A lone phenylalanine was the only aromatic residue at the binding site on this sigma-70 family RNA polymerase sigma factor from Chloroflexota. It lay in a largely helical surface of leucines, isoleucines and methionines, bordered by acidic and basic side chains. All structures here were computed, and every gain, loss or tie in binding was a calculation, not a measurement.

The target sequence: MVKDGVALLKAAQKLDEEALTAIFDEFAPAIYKYALRLCHDAIEADNIVGDVFSQLLEQFAAGRGPRTNLRSYLYQTAYHLVVDRSRENKHTAPLEIAINLQERGQSIPTQTQIEERVLMEGLISAMNTELTEDQRHVIILRFLEDFSLKETAEIIGKEVNNVKVIQNRGIAKLRNALGLQLGDE

The starting 65-residue minibinder: MTLEELLQKALENPEMTPEEFKEIKKEYAKKKNGGEITEEEKRLFNAYKDVFFMKQLLRKIREEN

Computed backbone of the complex, before any changes:
Amino acid sequence: MVKDGVALLKAAQKLDEEALTAIFDEFAPAIYKYALRLCHDAIEADNIVGDVFSQLLEQFAAGRGPRTNLRSYLYQTAYHLVVDRSRENKHTAPLEIAINLQERGQSIPTQTQIEERVLMEGLISAMNTELTEDQRHVIILRFLEDFSLKETAEIIGKEVNNVKVIQNRGIAKLRNALGLQLGDE
Amino acid sequence: MTLEELLQKALENPEMTPEEFKEIKKEYAKKKNGGEITEEEKRLFNAYKDVFFMKQLLRKIREEN
Repeated sequence: MVKDGVALLKAAQKLDEEALTAIFDEFAPAIYKYALRLCHDAIEADNIVGDVFSQLLEQFAAGRGPRTNLRSYLYQTAYHLVVDRSRENKHTAPLEIAINLQERGQSIPTQTQIEERVLMEGLISAMNTELTEDQRHVIILRFLEDFSLKETAEIIGKEVNNVKVIQNRGIAKLRNALGLQLGDE
Repeated sequence: MTLEELLQKALENPEMTPEEFKEIKKEYAKKKNGGEITEEEKRLFNAYKDVFFMKQLLRKIREEN
């Protein structure tokens, strides 16, 4: 990241090419990965990235756009694009989460490593099959993208307390699906 | 140790602590700022992040009976 986010945003609002390029280089890979998780389509994810940054540029050109917390702003735009396009297509796409450890070629996995892999695969499956749409978005933003509850609430347009409830219900569903309740032991 | 070797060892570490994650992010950012990040290093870092965050989610699930 550039060393002074306030100075970078200020320059970008003046349409400074170096600042705009730095912002794109810093955030586009993350936005692409986020969009890809949700839409499962590399072409669509690439289109969403383009549209996120096109909208940012349009806002800056109009004398508007974020003054702080650029990351949350970009994810808010991406979230809305993903949701809008999901509804237009009227289908539920499985989550794209890369847990493939291709670098394990010659090694024989331990029993613990095998068990953890099974849990990770089950967790991804449960995220796809057990969560409501809102629960899935909250879990992704909170845990895969590492946003705070407040930032997540801002991104999805809900109250912080509502996001907390959605998160807790989602966690409970994942726990039950994986058999990690005390009763299963 | 090279960044690629660091990432490969981190992917094999079953604990994947937040402290280790911060150190790996720092090393990745340092090499990225130098313009020297390879496609394999990008791939490994992205895989490491996903595994790390999925493990953090599993820990959260286990702690909230």

The binder's third helix made most of the initial contacts. Its Phe53, Leu57 and Lys60 met the target's Phe143, while Met54, Leu58 and Ile61 covered neighbouring nonpolar surface. Binder Asp50 formed salt bridges with target Lys33 and Arg37, and Lys55 with target Glu116. Each candidate was compared with the baseline, the best design up to that point.

The first candidate combined E27A, F53Y and I61L, and its predicted affinity was far lower. No reliable complex emerged. Binder Glu27 had made no lasting target contact, whereas Phe53 had rested on the target's Phe143, Leu144 and Asp146, and Ile61 on Ile171, Leu174 and Arg175. The contacts could not show which substitution was responsible.

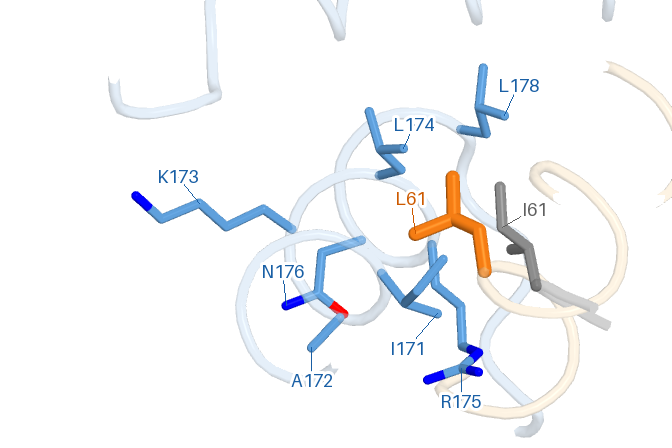
I61L laid onto the baseline pose near target Ile171, Leu174 and Arg175, with the old side chain gray, the new one orange and target residues blue. In every panel, a dashed line is a polar contact in that particular model; the discussion ignores those that don't recur across predictions.

With M54R, K55R and N65D, predicted affinity fell. Binder Met54 had nestled among nonpolar target residues including Met120, Leu123 and Leu144. In a shifted pose, arginine kept only Met120 and came close to the target's Arg37, so charge repulsion may have compounded the lost packing. Binder Arg55 preserved the bridge to Glu116, and position 65 stayed clear of the target.

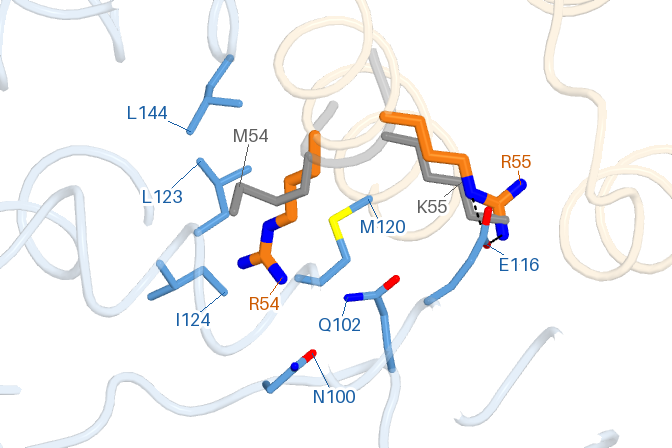
M54R and K55R with target Glu116, Met120, Leu123 and Leu144.

R43N, M54P and L57D lowered predicted affinity sharply and left no dependable pose. Binder Arg43 had paired with target Glu103, and Leu57 had lain against Leu123, Ile139 and Phe143. Proline probably disrupted the contact helix, while aspartate would have brought a charge to an oily surface.

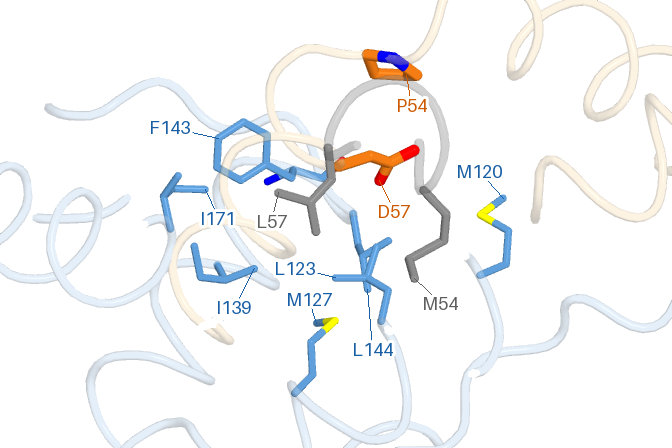
M54P and L57D laid onto the baseline pose beside target Met120, Leu123 and Phe143.

V51K, F53Y and R62K gave higher predicted affinity and became the baseline. Binder Tyr53 kept phenylalanine's contacts with target Phe143, Leu144 and Asp146, its hydroxyl plausibly suiting the polar edge of that patch. The two lysines only grazed the target, as their predecessors had. Elsewhere, binder Ala47 and Asp50 gained packing against target Leu101 and Ile97, but no single substitution could be credited.

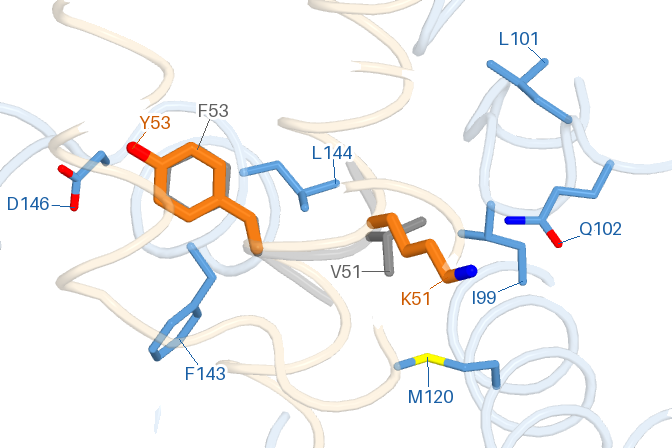
F53Y and V51K with target Ile99, Gln102, Phe143, Leu144 and Asp146.

Predicted affinity was much lower after D50A, I61Y and E64R, and the complex could not be modelled with confidence. Alanine could not maintain binder Asp50's bridges to target Lys33 and Arg37. Tyrosine may have been too bulky for Ile61's place among target Leu123, Ile171 and Leu174, and Arg64 put a positive charge where the binder had hydrogen-bonded to Arg175.

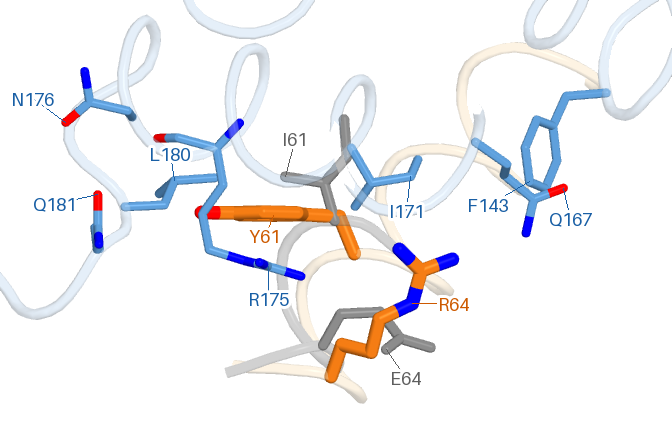
I61Y and E64R laid onto the baseline pose near target Ile171, Arg175 and Leu180.

A candidate carrying L11I, K55R and K60S also bound less well in the calculation. Binder Ile11 exchanged a backbone hydrogen bond to target Gln102 for contact with Leu101 and Glu103, and Arg55 retained the Glu116 bridge. Ser60 still reached Phe143, though so short a side chain presumably covered less of the ring than lysine had.

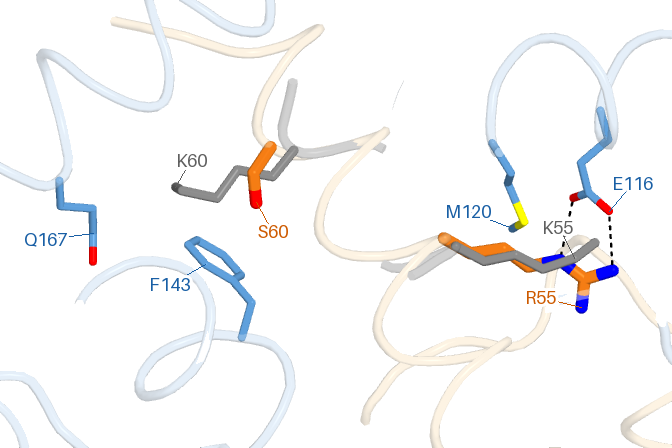
K55R and K60S with target Glu116, Met120 and Phe143.

L11I, E12K and L57F brought predicted affinity down. Binder Phe57 kept target Leu123 and Phe143 and traded Met127 for Ile139, Ile171 and Leu174, an apparently good fit that did not explain the decline. Lys12 only brushed the target, and Ile11 lost the hydrogen bond to Gln102. L11I had now appeared in two losses, making it a suspect.

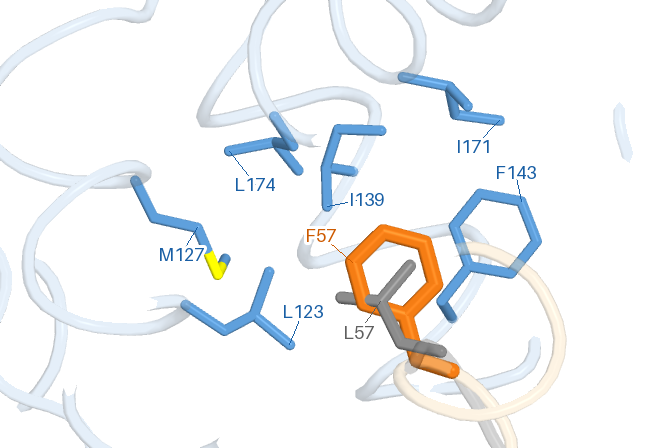
L57F among target Leu123, Ile139, Phe143, Ile171 and Leu174.

For L11K, D50E and Y53F, the drop in predicted affinity was large. Binder Lys11 formed a bridge with target Glu103, and Phe53 kept tyrosine's neighbours. Glu50 still paired with target Lys33 and Arg37 but lost the hydrogen bond to the backbone of Ala98, while binder Asn46 let go of Lys33. The longer acid may have disturbed the local spacing.

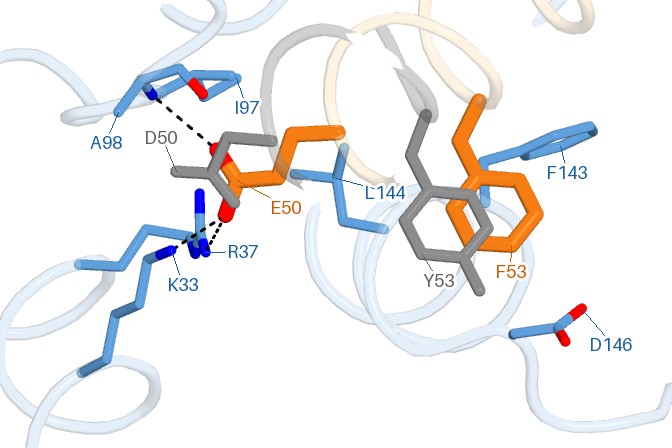
D50E and Y53F with target Lys33, Arg37, Ala98, Phe143 and Asp146.

D50E, L57F and L58I together were likewise predicted to bind far more weakly. Nonpolar contact looked ample, with binder Phe57 reaching target Ile139 and Leu174, and Ile58 adding Met120 and Leu123 to Leu119. Yet the links from position 50 to target Ala98 and from binder Asn46 to Lys33 vanished again, suggesting that glutamate was a poor stand-in for aspartate despite its identical charge.

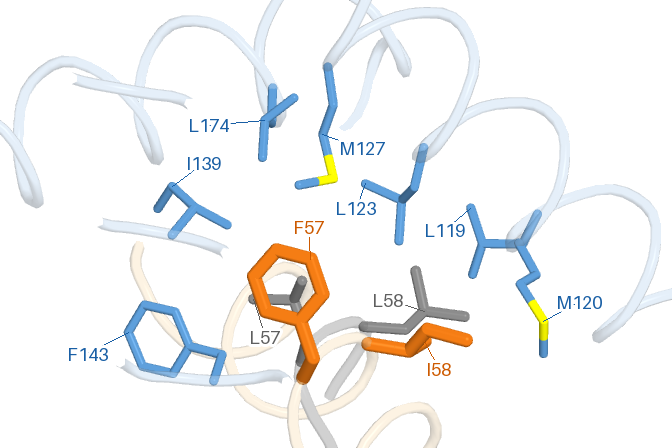
L57F and L58I with target Leu119, Met120, Leu123 and Phe143.

K51I, M54Y and L58D produced much lower predicted affinity and no credible pose. Binder Lys51 had been peripheral, but Met54 had been closely surrounded by target side chains and Leu58 had leaned on Leu119. A rigid ring might have crowded the first of these packed positions, and a carboxylate would have been costly to bury at the second.

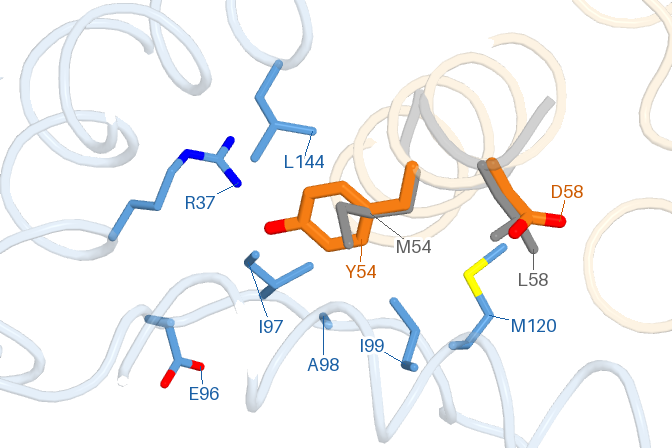
M54Y and L58D laid onto the baseline pose near target Arg37, Ile97, Met120 and Leu144.

M54E, L57F and I61L left predicted affinity about where it was, and the baseline stood. The pose shifted, and binder Glu54 gave up most of methionine's packing, keeping target Met120 and gaining a salt bridge to Arg37. Phe57 extended to target Ile139, Leu144 and Leu174, while Leu61 lost Ile171 and Leu178. Gains and losses seemed to cancel.

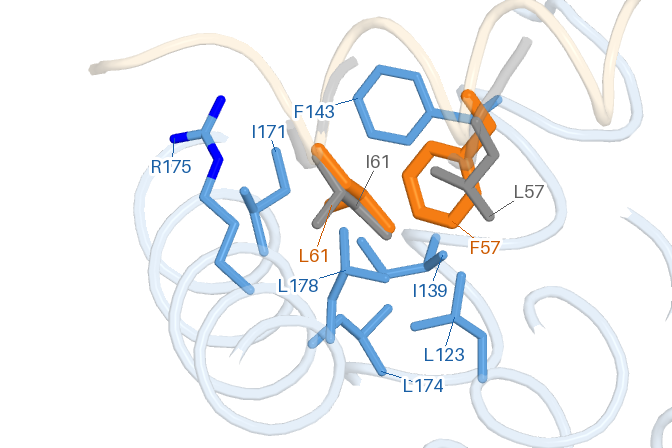
I61L and L57F with target Leu123, Phe143, Leu174 and Arg175.

Predicted affinity rose with K42R, L57F and I61L, and all three were carried forward. Binder Phe57 spanned target Leu123, Ile139, Phe143, Ile171 and Leu174, while Leu61 held Leu123, Ile171 and the backbone hydrogen bond to Arg175. Binder Lys32 also gained a bridge to target Glu26. Since Arg42 had no persistent contact, the fit of the ring beside leucine was the likelier explanation, although it was not tested alone.

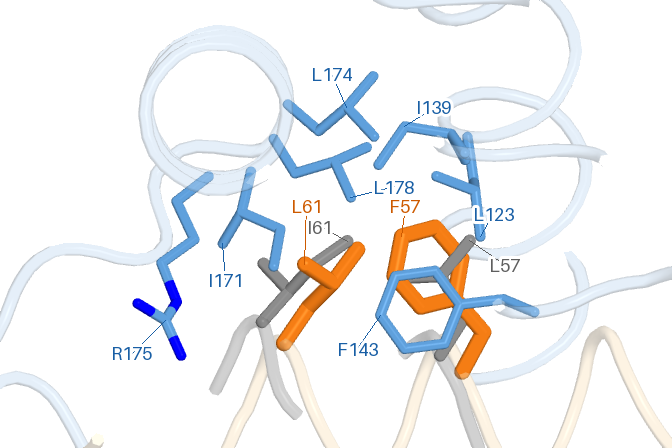
I61L and L57F with target Leu123, Ile139, Phe143, Ile171 and Arg175.

E12D, Y53I and E64I reduced predicted affinity greatly. Binder Ile53 kept target Leu144 but no longer reached Asp146, and the bridge from binder Lys32 to Glu26 disappeared. Asp12 remained marginal, and Ile64 moved from target Leu182 to Ile171 and Arg175. That new contact evidently did not compensate, perhaps because a short branched side chain could not replace the ring at 53.

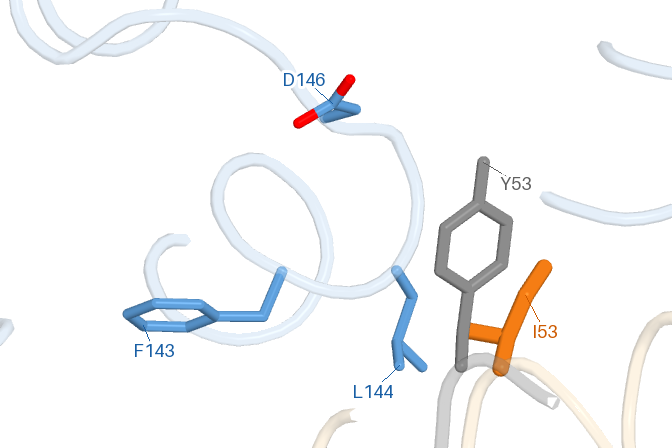
Y53I beside target Phe143, Leu144 and Asp146.

A47R, Y53H and E64K yielded far lower predicted affinity, with no trustworthy structure. Binder Ala47 had only skimmed target Ala98, Tyr53 had lain on Leu144 and Asp146, and Glu64 had touched Leu182. Histidine's smaller, more polar ring or the added positive charges could have been at fault.

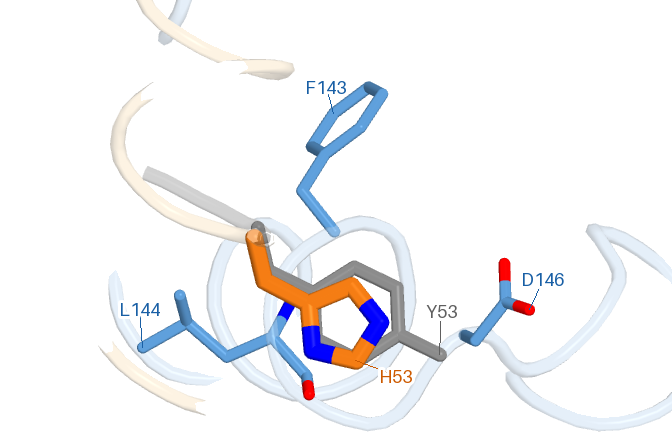
Y53H laid onto the baseline pose beside target Phe143, Leu144 and Asp146.

The candidate with E12K, M54E and K60Y had higher predicted affinity and took over as the baseline. Binder Glu54 again exchanged broad packing for a bridge to target Arg37 while touching Met120. Tyr60 added Ile171 to lysine's contacts with Phe143 and Arg175, and Lys12 was out of contact. Binder Tyr53 gained a hydrogen bond to target Asp146 and Arg42 met Asp25, although Asp50 lost its bridge to Lys33. The new ring and the complementary charge may both have contributed.

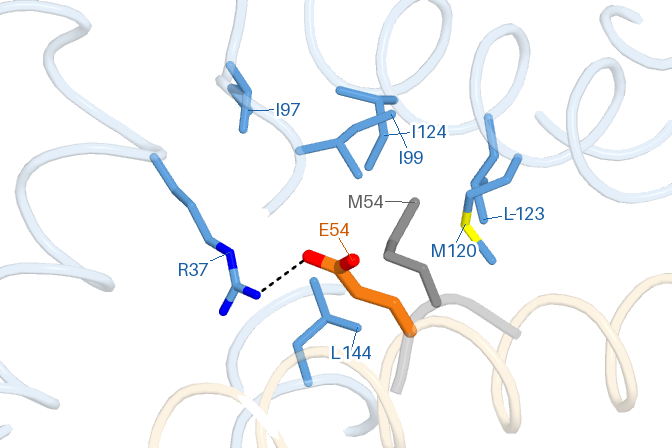
M54E with target Arg37, Met120, Leu123 and Leu144.

N33A, A47I and E63G made little difference to predicted affinity and were not retained. Binder Ala33 came only faintly into contact with target Asp4, and position 47 stayed off the interface. Gly63 lost a backbone hydrogen bond to target Arg175 at no evident net cost.

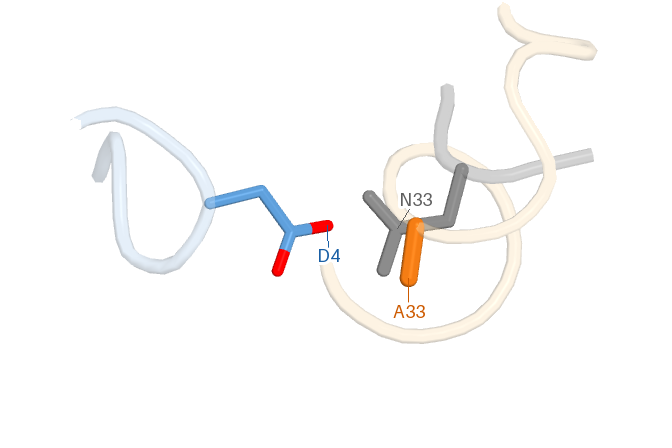
N33A near target Asp4.

With K32F, G35V and Y53W, predicted affinity fell steeply. Binder Phe32 replaced the salt bridge to target Glu26 with packing on that residue and Leu8, and Val35 touched Glu18. Trp53 still met Asp146 but lost both the hydrogen bond and Leu144. The pose shifted and binder Glu54 parted from Arg37, so the bulkier residues may have displaced the helix.

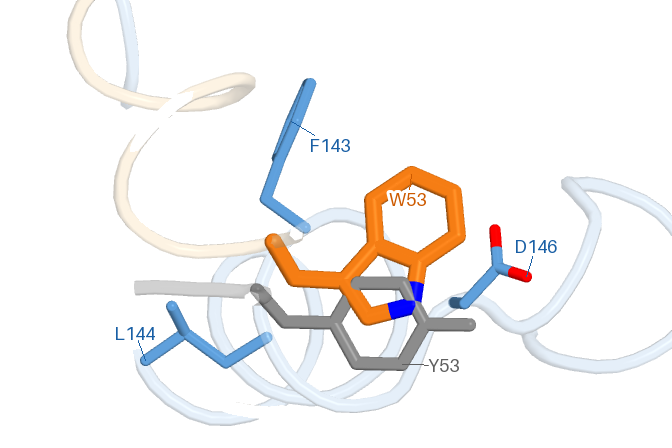
Y53W beside target Phe143, Leu144 and Asp146.

The best design overall was the baseline established by E12K, M54E and K60Y, which also carried K42R, V51K, F53Y, L57F, I61L and R62K. Its interface was confidently modelled, and its predicted affinity was far higher than that of the start.

Its sequence: MTLEELLQKALKNPEMTPEEFKEIKKEYAKKKNGGEITEEERRLFNAYKDKFYEKQFLRYLKEEN

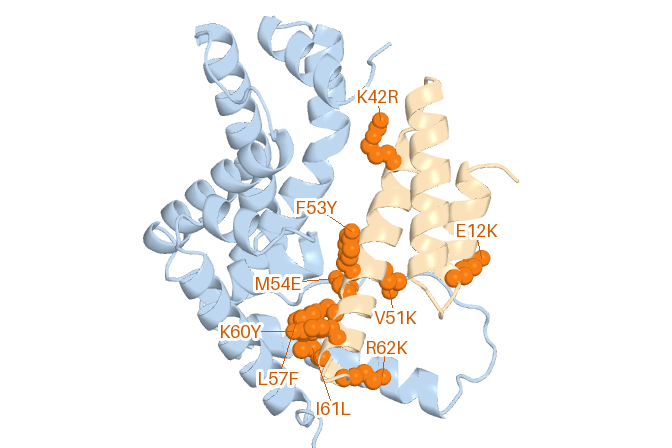
The final complex, with the target pale blue, the binder pale orange and side chains that differ from the start as orange spheres.

The predictions favored a helix presenting a continuous nonpolar face to the surface around the target's Phe143. Binder Phe57 sat centrally, Tyr60 covered Phe143 and Ile171, and leucines at 58 and 61 extended the packing from Leu119 to Leu174. Tyrosine at 53 suited the boundary between target Leu144 and Asp146, and every candidate that replaced it fared much worse, though always alongside other substitutions.

At the margins, the predictions favored complementary charges: binder Glu54 against target Arg37, Lys55 against Glu116 and Lys32 against Glu26, with the binder's backbone near its C terminus accepting hydrogen bonds from Arg175. Methionine also served at 54, and aspartate was best left at 50. With the caution that no substitution was tested singly, the choices to avoid were aspartate at 57 or 58, arginine, proline or tyrosine at 54, and a bulky ring at 61.